Our starting design is a 73-residue minibinder, and it sits with its three helices against a largely helical face of the target, a cAMP phosphodiesterase from Synechococcales. The structures and binding effects we will see, however believable, are computed and have not been measured.

Here is the target: MRPLLVASLLLSPLALPGRAEAAPATREDMTLYTRIAAINVCISRAAKVDFDTAVSIAGETIAQVLKGQHQGQIAQVGTQELSIDELRKGSINSAVIGAVDICPDEVPAEVKTKVQEAIQNNGGG

And here is the starting binder: QSLFEEFSDEILRLIFRGSAKYLSEREKNGELTEDEREYLEEVRYFLDENSSEEKRKKLKKIFDKYAKKILSF

A model of the two together, with the target as the first chain:
Amino acid sequence: MRPLLVASLLLSPLALPGRAEAAPATREDMTLYTRIAAINVCISRAAKVDFDTAVSIAGETIAQVLKGQHQGQIAQVGTQELSIDELRKGSINSAVIGAVDICPDEVPAEVKTKVQEAIQNNGGG
Amino acid sequence: QSLFEEFSDEILRLIFRGSAKYLSEREKNGELTEDEREYLEEVRYFLDENSSEEKRKKLKKIFDKYAKKILSF
């Protein structure tokens, strides 16, 4: 419960959470965002949205979250602010990988092969 | 699992707001396929608080199908 211990927040000069909350995306955040992107692709594909469009929708959605909520920073990548193009590219890749796992029948065969090859080259993850 | 239930509505709305935003931009450029236009209409129905519960159930059912596959760690 949001107990009256909230009153002890009077000791915090950072009572402005919007400003204090702009931290790099954690590993847990990126796991969640990848899952959200994968679900998004699968739903779009079930509605017969073209695969390239589906991953673009999913990737853009997550890229905007990373930009808006995390200043374009991903803790596992480093402290550098990533450009919107870098965020889009990474988020699309995550959406594709997630879609292969969740709804493989909705993913083109050559894309599935490419994902498997990438996993082997990078130790899988 | 209770964390998923707390976040499921927020996740679902993030997905559909993102889809509506992206597809609306393609609509402005005349780039939607017939299927994409139909999907955009369904997403807009879902996001409209005044739409019927029956129409919202359709997209929610599809979301729940895939969410169960992902969030069963």
């Amino acid at each position: 419960m949001r107990p009256l211990l909230v009153a002890s927040l009077l000791l915090s000069p950072l009572a402005l959470p919007g400003r204090a909350e702009a931290a790099p995306a954690t590993r847990e955040d990126m796991t969640l965002y990848t899952r959200i992107a994968a679900i998004n692709v699968c739903i779009s594909r079930a509605a017969k949205v073209d695969f390239d469009t589906a991953v673009s929708i999913a990737g853009e959605t997550i890229a905007q979250v990373l930009k808006g909520q995390h200043q374009g920073q991903i803790a596992q990548v480093g402290t550098q602010e990533l450009s919107i193009d870098e965020l889009r590219k990474g988020s699309i890749n995550s959406a594709v990988i997630g879609a292969v796992d969740i709804c493989p029948d909705e993913v083109p065969a050559e894309v599935k092969t490419k994902v498997q090859e990438a996993i082997q080259n990078n130790g899988g993850g | 699992q209770s964390l998923f239930e707390e976040f499921s509505d927020e996740i679902l709305r993030l997905i559909f707001r993102g889809s509506a935003k992206y597809l609306s931009e393609r609509e402005k450029n005349g780039e939607l396929t017939e299927d994409e236009r139909e999907y955009l209409e369904e997403v807009r129905y879902f996001l409209d608080e005044n739409s019927s519960e029956e129409k919202r159930k359709k997209l929610k059912k599809i979301f729940d199908k895939y969410a169960k596959k992902i969030l069963s760690f």

On binder helix 1, I11, L14, I15 and F16 cover a hydrophobic stretch of the target that includes I36, I39 and I43. Further along, S19 hydrogen-bonds to target N40, while Y22 and L23 lean on target I57. Helix 2 brings D35, E36 and Y39 to the region around the target's K48–V49 loop. Helix 3 lays I62, F63, Y66, K69 and I70 across a surface formed by target I39, I43, I102 and their neighbors.

Each design adds swaps to the current lead, the best binder so far, and is compared with it. Swaps are always in the binder, and we begin with the starting design as the lead.

For the binder carrying L14Q/F73L, predicted association with the target is disfavored relative to the current lead. L14 rests on target I36, T61 and V65, whereas glutamine finds no stable partner, and binder Y66 also loses target I39. At the binder's tail, L73 only grazes target D101. A polar amide probably suits the greasy patch around position 14 poorly, though the swaps are not tested apart.

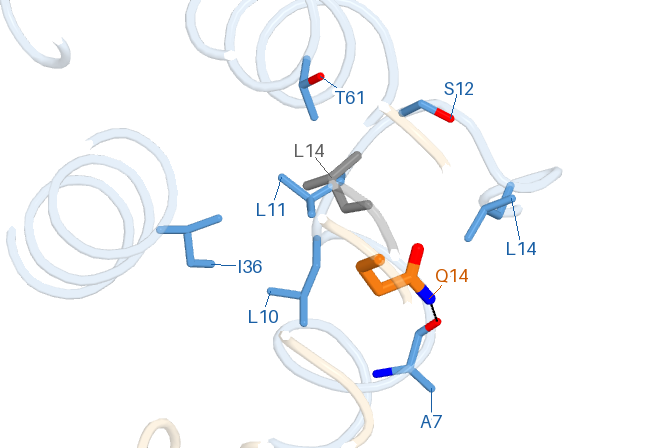
L14Q near target I36 and T61, with the old side chain in gray, the new one in orange and target residues in blue. Each close-up shows one of several predicted models, with close polar atoms joined by dashes; only those that persist from model to model count as bonds in the text.

Consider D35I/E36G. Relative to the current lead, predicted affinity is sharply lowered, and no reliable pose emerges. In the lead, these helix 2 residues touch target K48 and V49. The swaps remove both negative charges near that lysine, and glycine gives up a side chain and tends to loosen helices, any of which might contribute.

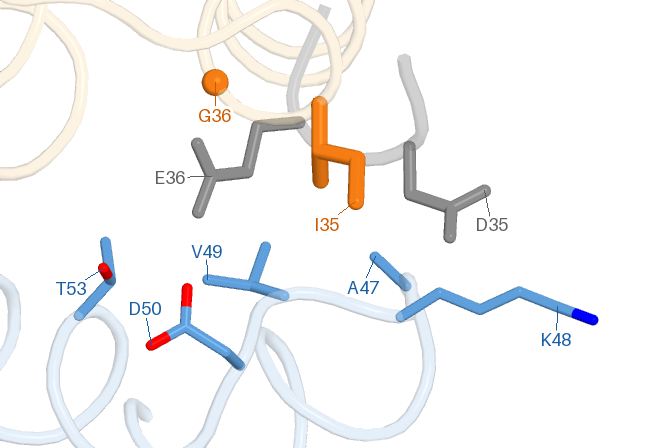
D35I/E36G beside target K48, V49 and T53.

Following L23K/F63M, the modelled complex shows severely impaired binding, and the binder's placement becomes uncertain. The original L23 covers target I57, and F63 covers target I39 and I43. Lysine brings charge to one hydrophobic contact while methionine replaces a rigid ring with a flexible chain at the other, so we cannot assign the blame.

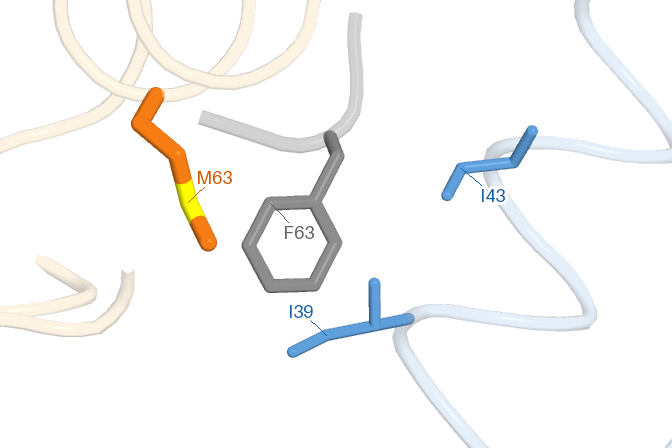
F63M near target I39 and I43, with the variant laid onto the earlier design's pose.

Should Y22K/Y39L be made, recognition of the target is expected to deteriorate badly, with no dependable pose. In the lead, Y22 lies along target S56, I57 and E60, and Y39 spans target I43, S44, A47 and V49. Neither replacement offers a tyrosine's broad, flat face, which may be needed at one site or both.

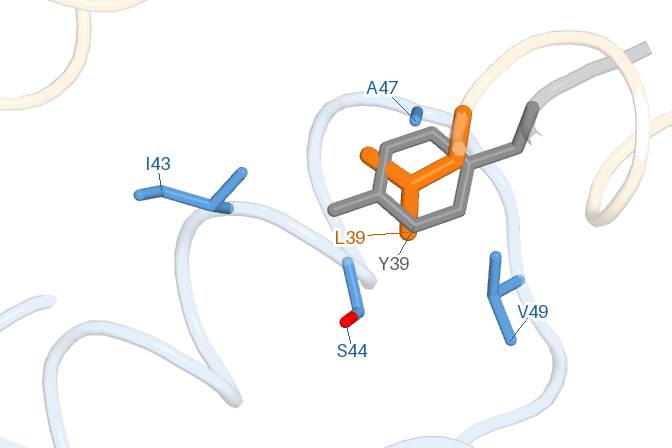
Y39L against target I43, S44, A47 and V49.

S19L/D35Y, when placed in the current lead, shifts predicted binding very unfavorably, and again the pose is unresolved. Leucine cannot make the hydrogen bond that S19 forms with target N40, and it needs more room. Tyrosine, meanwhile, puts a bulky ring where aspartate meets target K48.

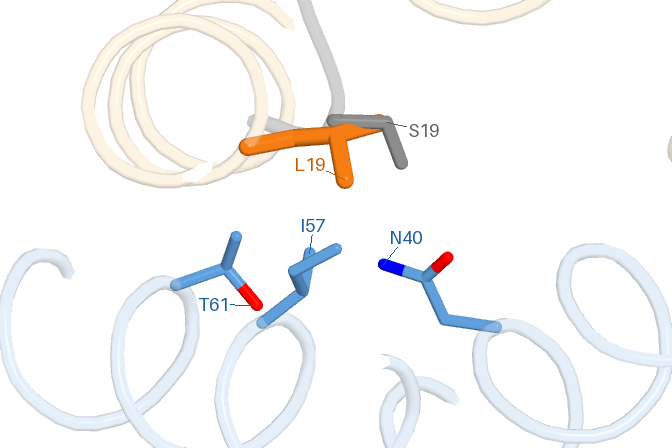
S19L among target N40, I57 and T61.

For the binder carrying E6K/I70A, predicted association is favored over the current lead. Position 6, on helix 1, has no lasting target contact with either side chain. On helix 3, I70 touches target R35 and I102, while the smaller alanine meets target I39, and binder Y66 gains target I43. Trimming position 70 may let the helix settle differently, though the charge reversal could also contribute. This design becomes the current lead.

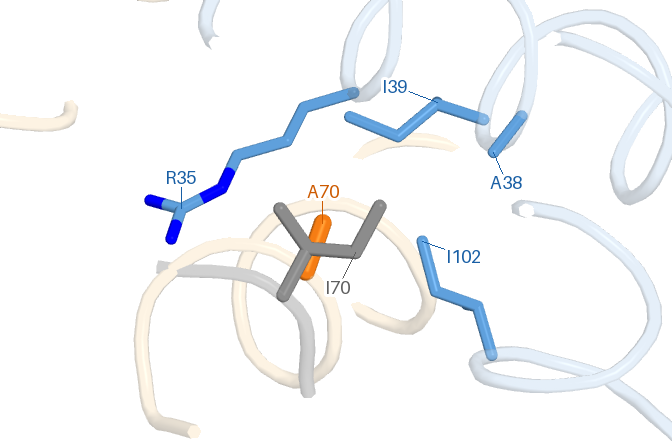
I70A near target R35, I39 and I102.

Consider D35S/F63V. Predicted affinity is neither appreciably raised nor lowered, so the lead stays. Serine keeps the contact with target K48, suggesting that position 35 can do without a charge. Valine only brushes target I43, where phenylalanine covers both I39 and I43. Possibly in compensation, binder I62 picks up target A46 and A47, and the backbone of binder A70 hydrogen-bonds to target R35.

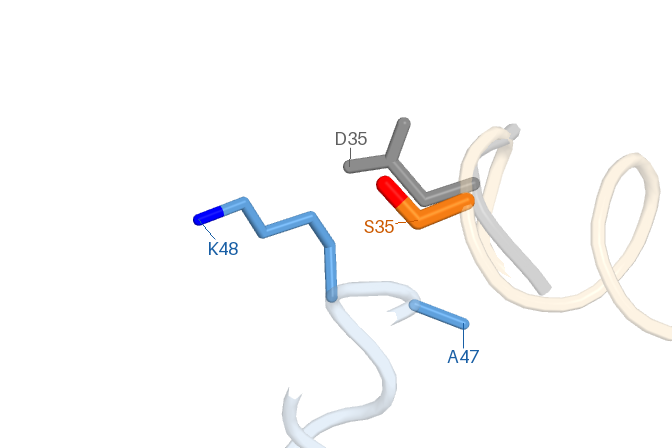
D35S beside target A47 and K48, with the old binder laid onto the new pose.

Following G18N/Y39P, the modelled complex shows greatly impaired binding and no trustworthy pose. G18 lies just within reach of target I57 and T61, so asparagine may crowd that spot. Proline removes the Y39 ring from target I43, S44, A47 and V49, and is also likely to distort helix 2.

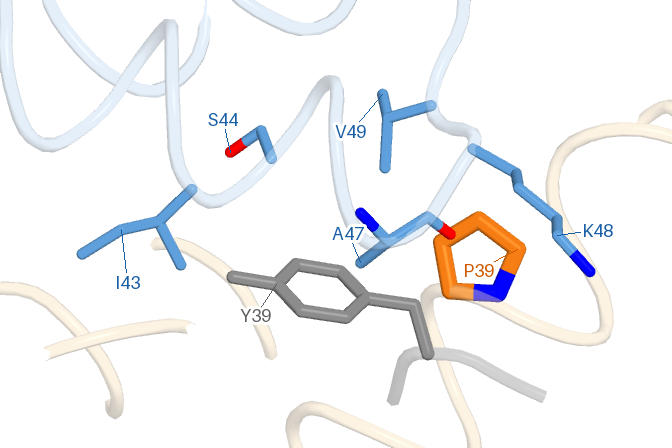
Y39P facing target I43, S44, A47 and V49.

Should Y66F/K69R be made, recognition is expected to continue essentially unaltered, and we keep the lead. Phenylalanine retains the tyrosine's contacts with target I39, C42, I43, I102 and C103 and adds A46, so the hydroxyl looks dispensable. Arginine stays against target I102, as lysine does, and hydrogen-bonds to its backbone, without a net predicted gain.

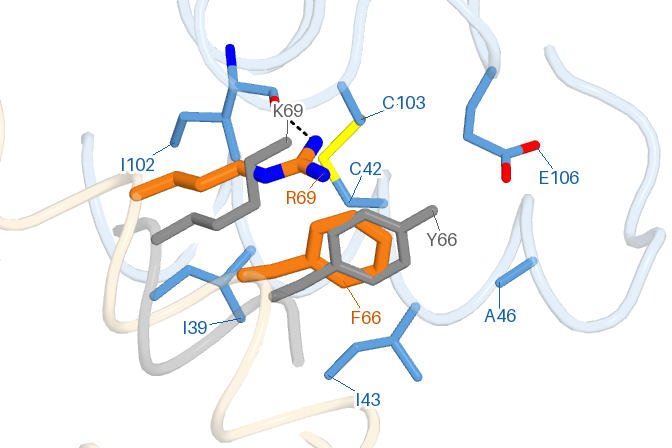
Y66F/K69R near target I39, C42, I43, I102 and C103.

S19Y/K60R, when placed in the current lead, shifts predicted binding steeply downward and leaves the pose in doubt. K60, on helix 3, has no regular target contact, and arginine preserves its charge. Suspicion therefore falls on position 19, where a large ring replaces the small serine bonded to target N40. Leucine there also came with a heavy predicted loss, which suggests that space is tight.

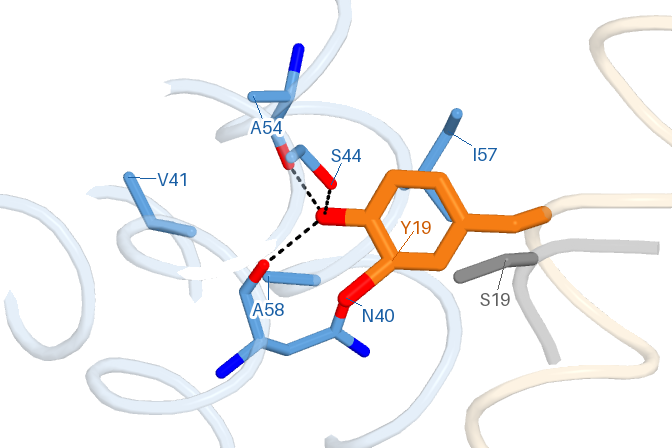
S19Y surrounded by target N40, S44 and I57.

For the binder carrying E10K/E49P, predicted association is favored over the current lead. Neither position holds a target contact before or after, and although binder L71 now reaches target I39, the contacts do not really explain the result. Proline might stiffen the binder loop at position 49, or shedding negative charge might suit a mildly acidic target. We carry both swaps forward, together with E6K/I70A.

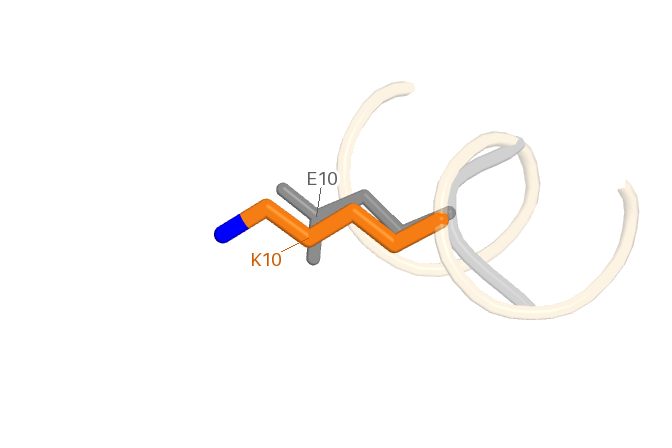
E10K, with no target residue close enough to be drawn.

Consider I15H/D35W. Relative to the current lead, predicted affinity is drastically lowered. I15 nestles against target I36, I39 and N40. Histidine hydrogen-bonds to N40 and touches T61, but leaves both target isoleucines. Tryptophan still meets target K48, yet the binder shifts, and its L14 loses target I36, T61 and V65. The new hydrogen bond seems a poor trade for that hydrophobic packing.

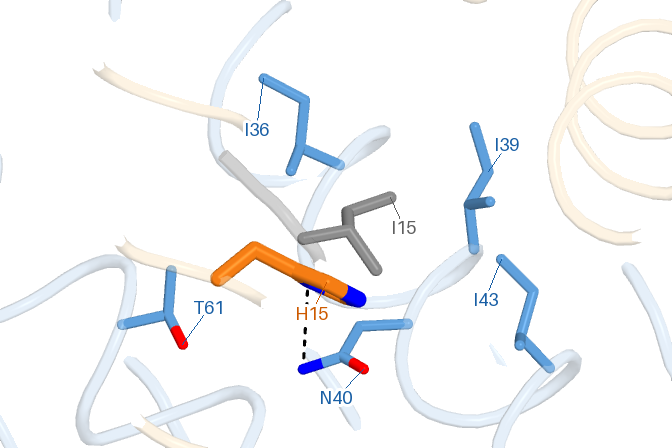
I15H among target I36, I39, N40 and T61.

Following I15H/Y66L, the modelled complex shows heavily impaired binding. Histidine again abandons target I36 and I39, this time lying against N40 and I57. Leucine at position 66 keeps target I39 and C42 and adds I43, but loses C103. Once more the binder moves and its L14 comes off the target. That repeated pattern points toward I15H, although it is never tested alone.

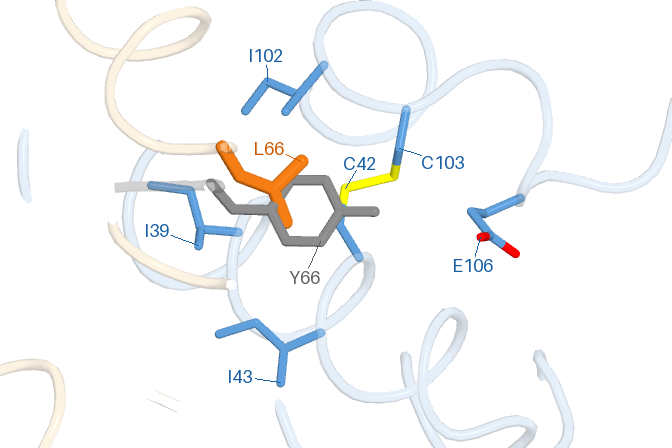
Y66L near target I39, C42, I43 and C103.

Should T33I/F63N be made, recognition is expected to deteriorate markedly. Position 33, in a binder loop, goes from no steady contact to skimming target K48. N63 keeps target I43 but loses I39. Binder L71 loses target I39 too, and the hydrogen bond from binder S19 to target N40 disappears. Since valine was tolerated at position 63, the trouble may be a polar amide on a hydrophobic surface, more than the smaller size.

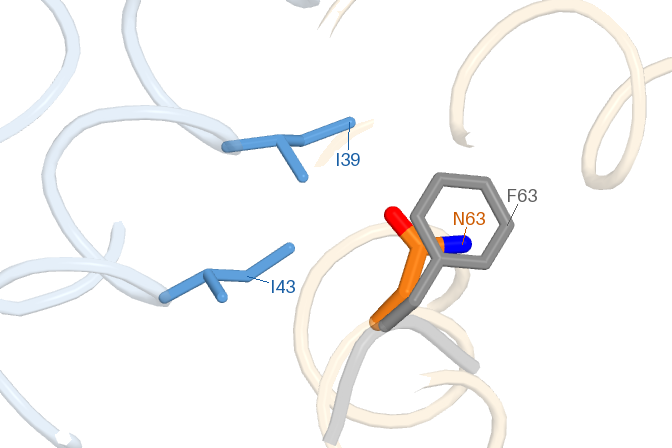
F63N beside target I39 and I43.

F16L/D35E, when placed in the current lead, leaves predicted binding about where it was. Leucine gives up the contact that F16 makes with target I43, while glutamate preserves the charge and the contact with target K48. Binder E36 also slips off target T53. Those lost contacts appear to matter little here, and the lead stays.

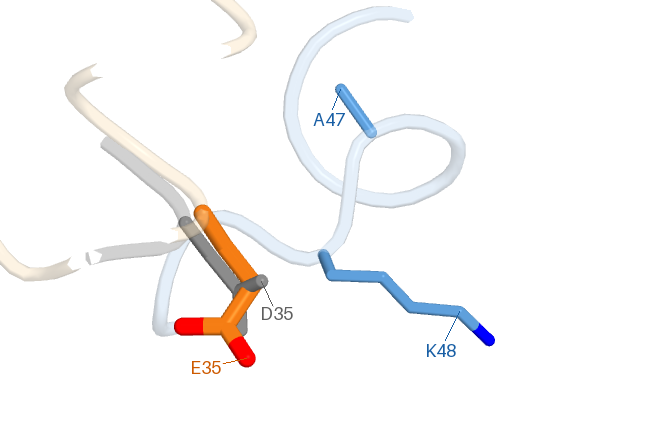
D35E next to target A47 and K48.

For the binder carrying K10E/A70I, predicted association is disfavored relative to the current lead. This undoes one swap from each accepted pair. Position 10 remains clear of the target. Isoleucine keeps alanine's contacts with target I39 and I102 and adds R35, but binder K69 no longer rests on target I102. Extra bulk at position 70 may displace its neighbor, though the restored negative charge is also a candidate.

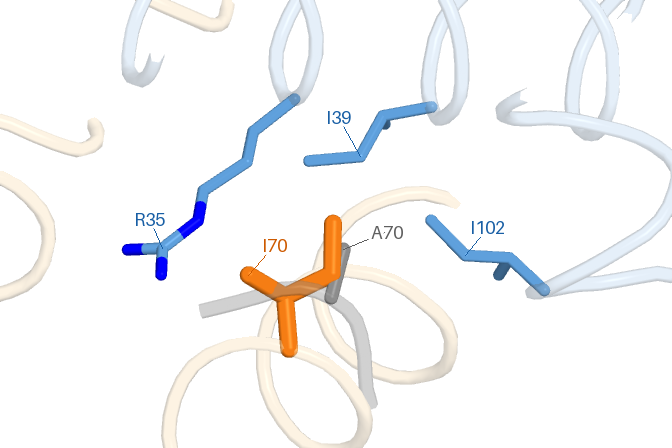
A70I against target R35, I39 and I102.

Consider F16Y/R26H. Predicted affinity is neither noticeably raised nor lowered, and the lead is unchanged. Tyrosine sits on target I43 just as phenylalanine does. Histidine drops the faint contact between R26 and target T53, and binder E36 loses its packing there as well. Both swapped helix 1 positions seem forgiving.

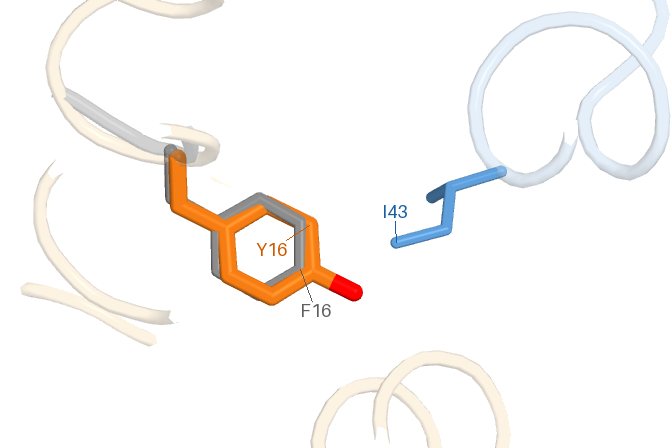
F16Y alongside target I43.

Following Y22T/D35A, the modelled complex shows roughly unchanged binding, so neither swap is kept. Threonine holds on to target I57 while releasing S56 and E60, alanine still touches target K48, and the backbone of binder A70 gains a hydrogen bond to target R35. The ring at position 22 thus looks optional. The earlier predicted loss with Y22K/Y39L may owe more to the lysine or to losing Y39.

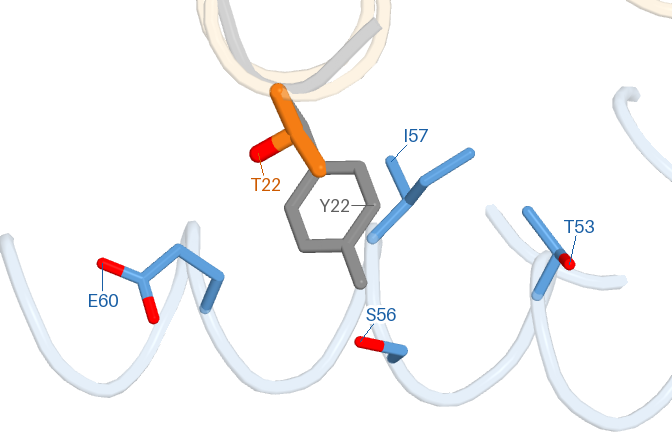
Y22T near target S56, I57 and E60.

That leaves E6K/E10K/E49P/I70A as our best design, with a confidently modelled interface and better predicted binding than the start. Of its four swaps, only I70A directly touches the target.

Here is its sequence: QSLFEKFSDKILRLIFRGSAKYLSEREKNGELTEDEREYLEEVRYFLDPNSSEEKRKKLKKIFDKYAKKALSF

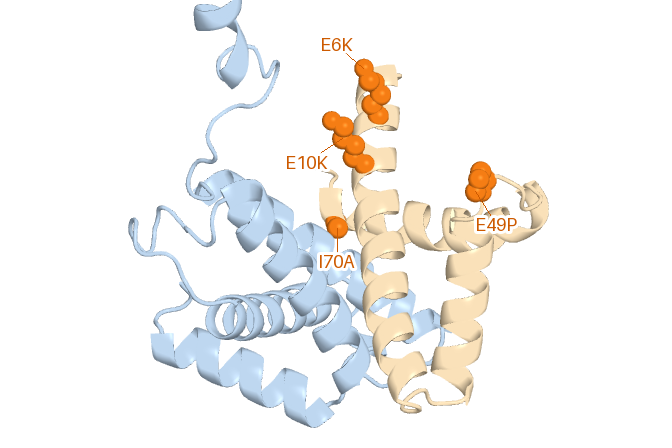
The whole final complex, with the target in pale blue, the binder in pale orange and side chains that differ from the start as orange spheres.

So what does this target want? Bearing in mind that the swaps all came in pairs, the predictions favor hydrophobic cover for its I36, I39 and I43. In the binder, that means leucine at 14, isoleucine at 15, tyrosine at 39, phenylalanine or valine at 63, and an aromatic ring at 66. They also favor keeping the small, hydrogen-bonding S19 opposite target N40, with G18 beside it, L23 on target I57 and E36 by target V49 and T53. Alanine is preferred to isoleucine at binder position 70, and the lysines at 6 and 10 and proline at 49 accompany predicted gains for less certain reasons.

There is latitude at binder positions 16, 22, 26 and 69, and position 35 accepts small or acidic residues, while bulky hydrophobic ones appear there only in designs with large predicted losses. Above all, the predictions argue against polar side chains at 14, 15 and 63, against bulk at 19, and against giving up the tyrosine at 39.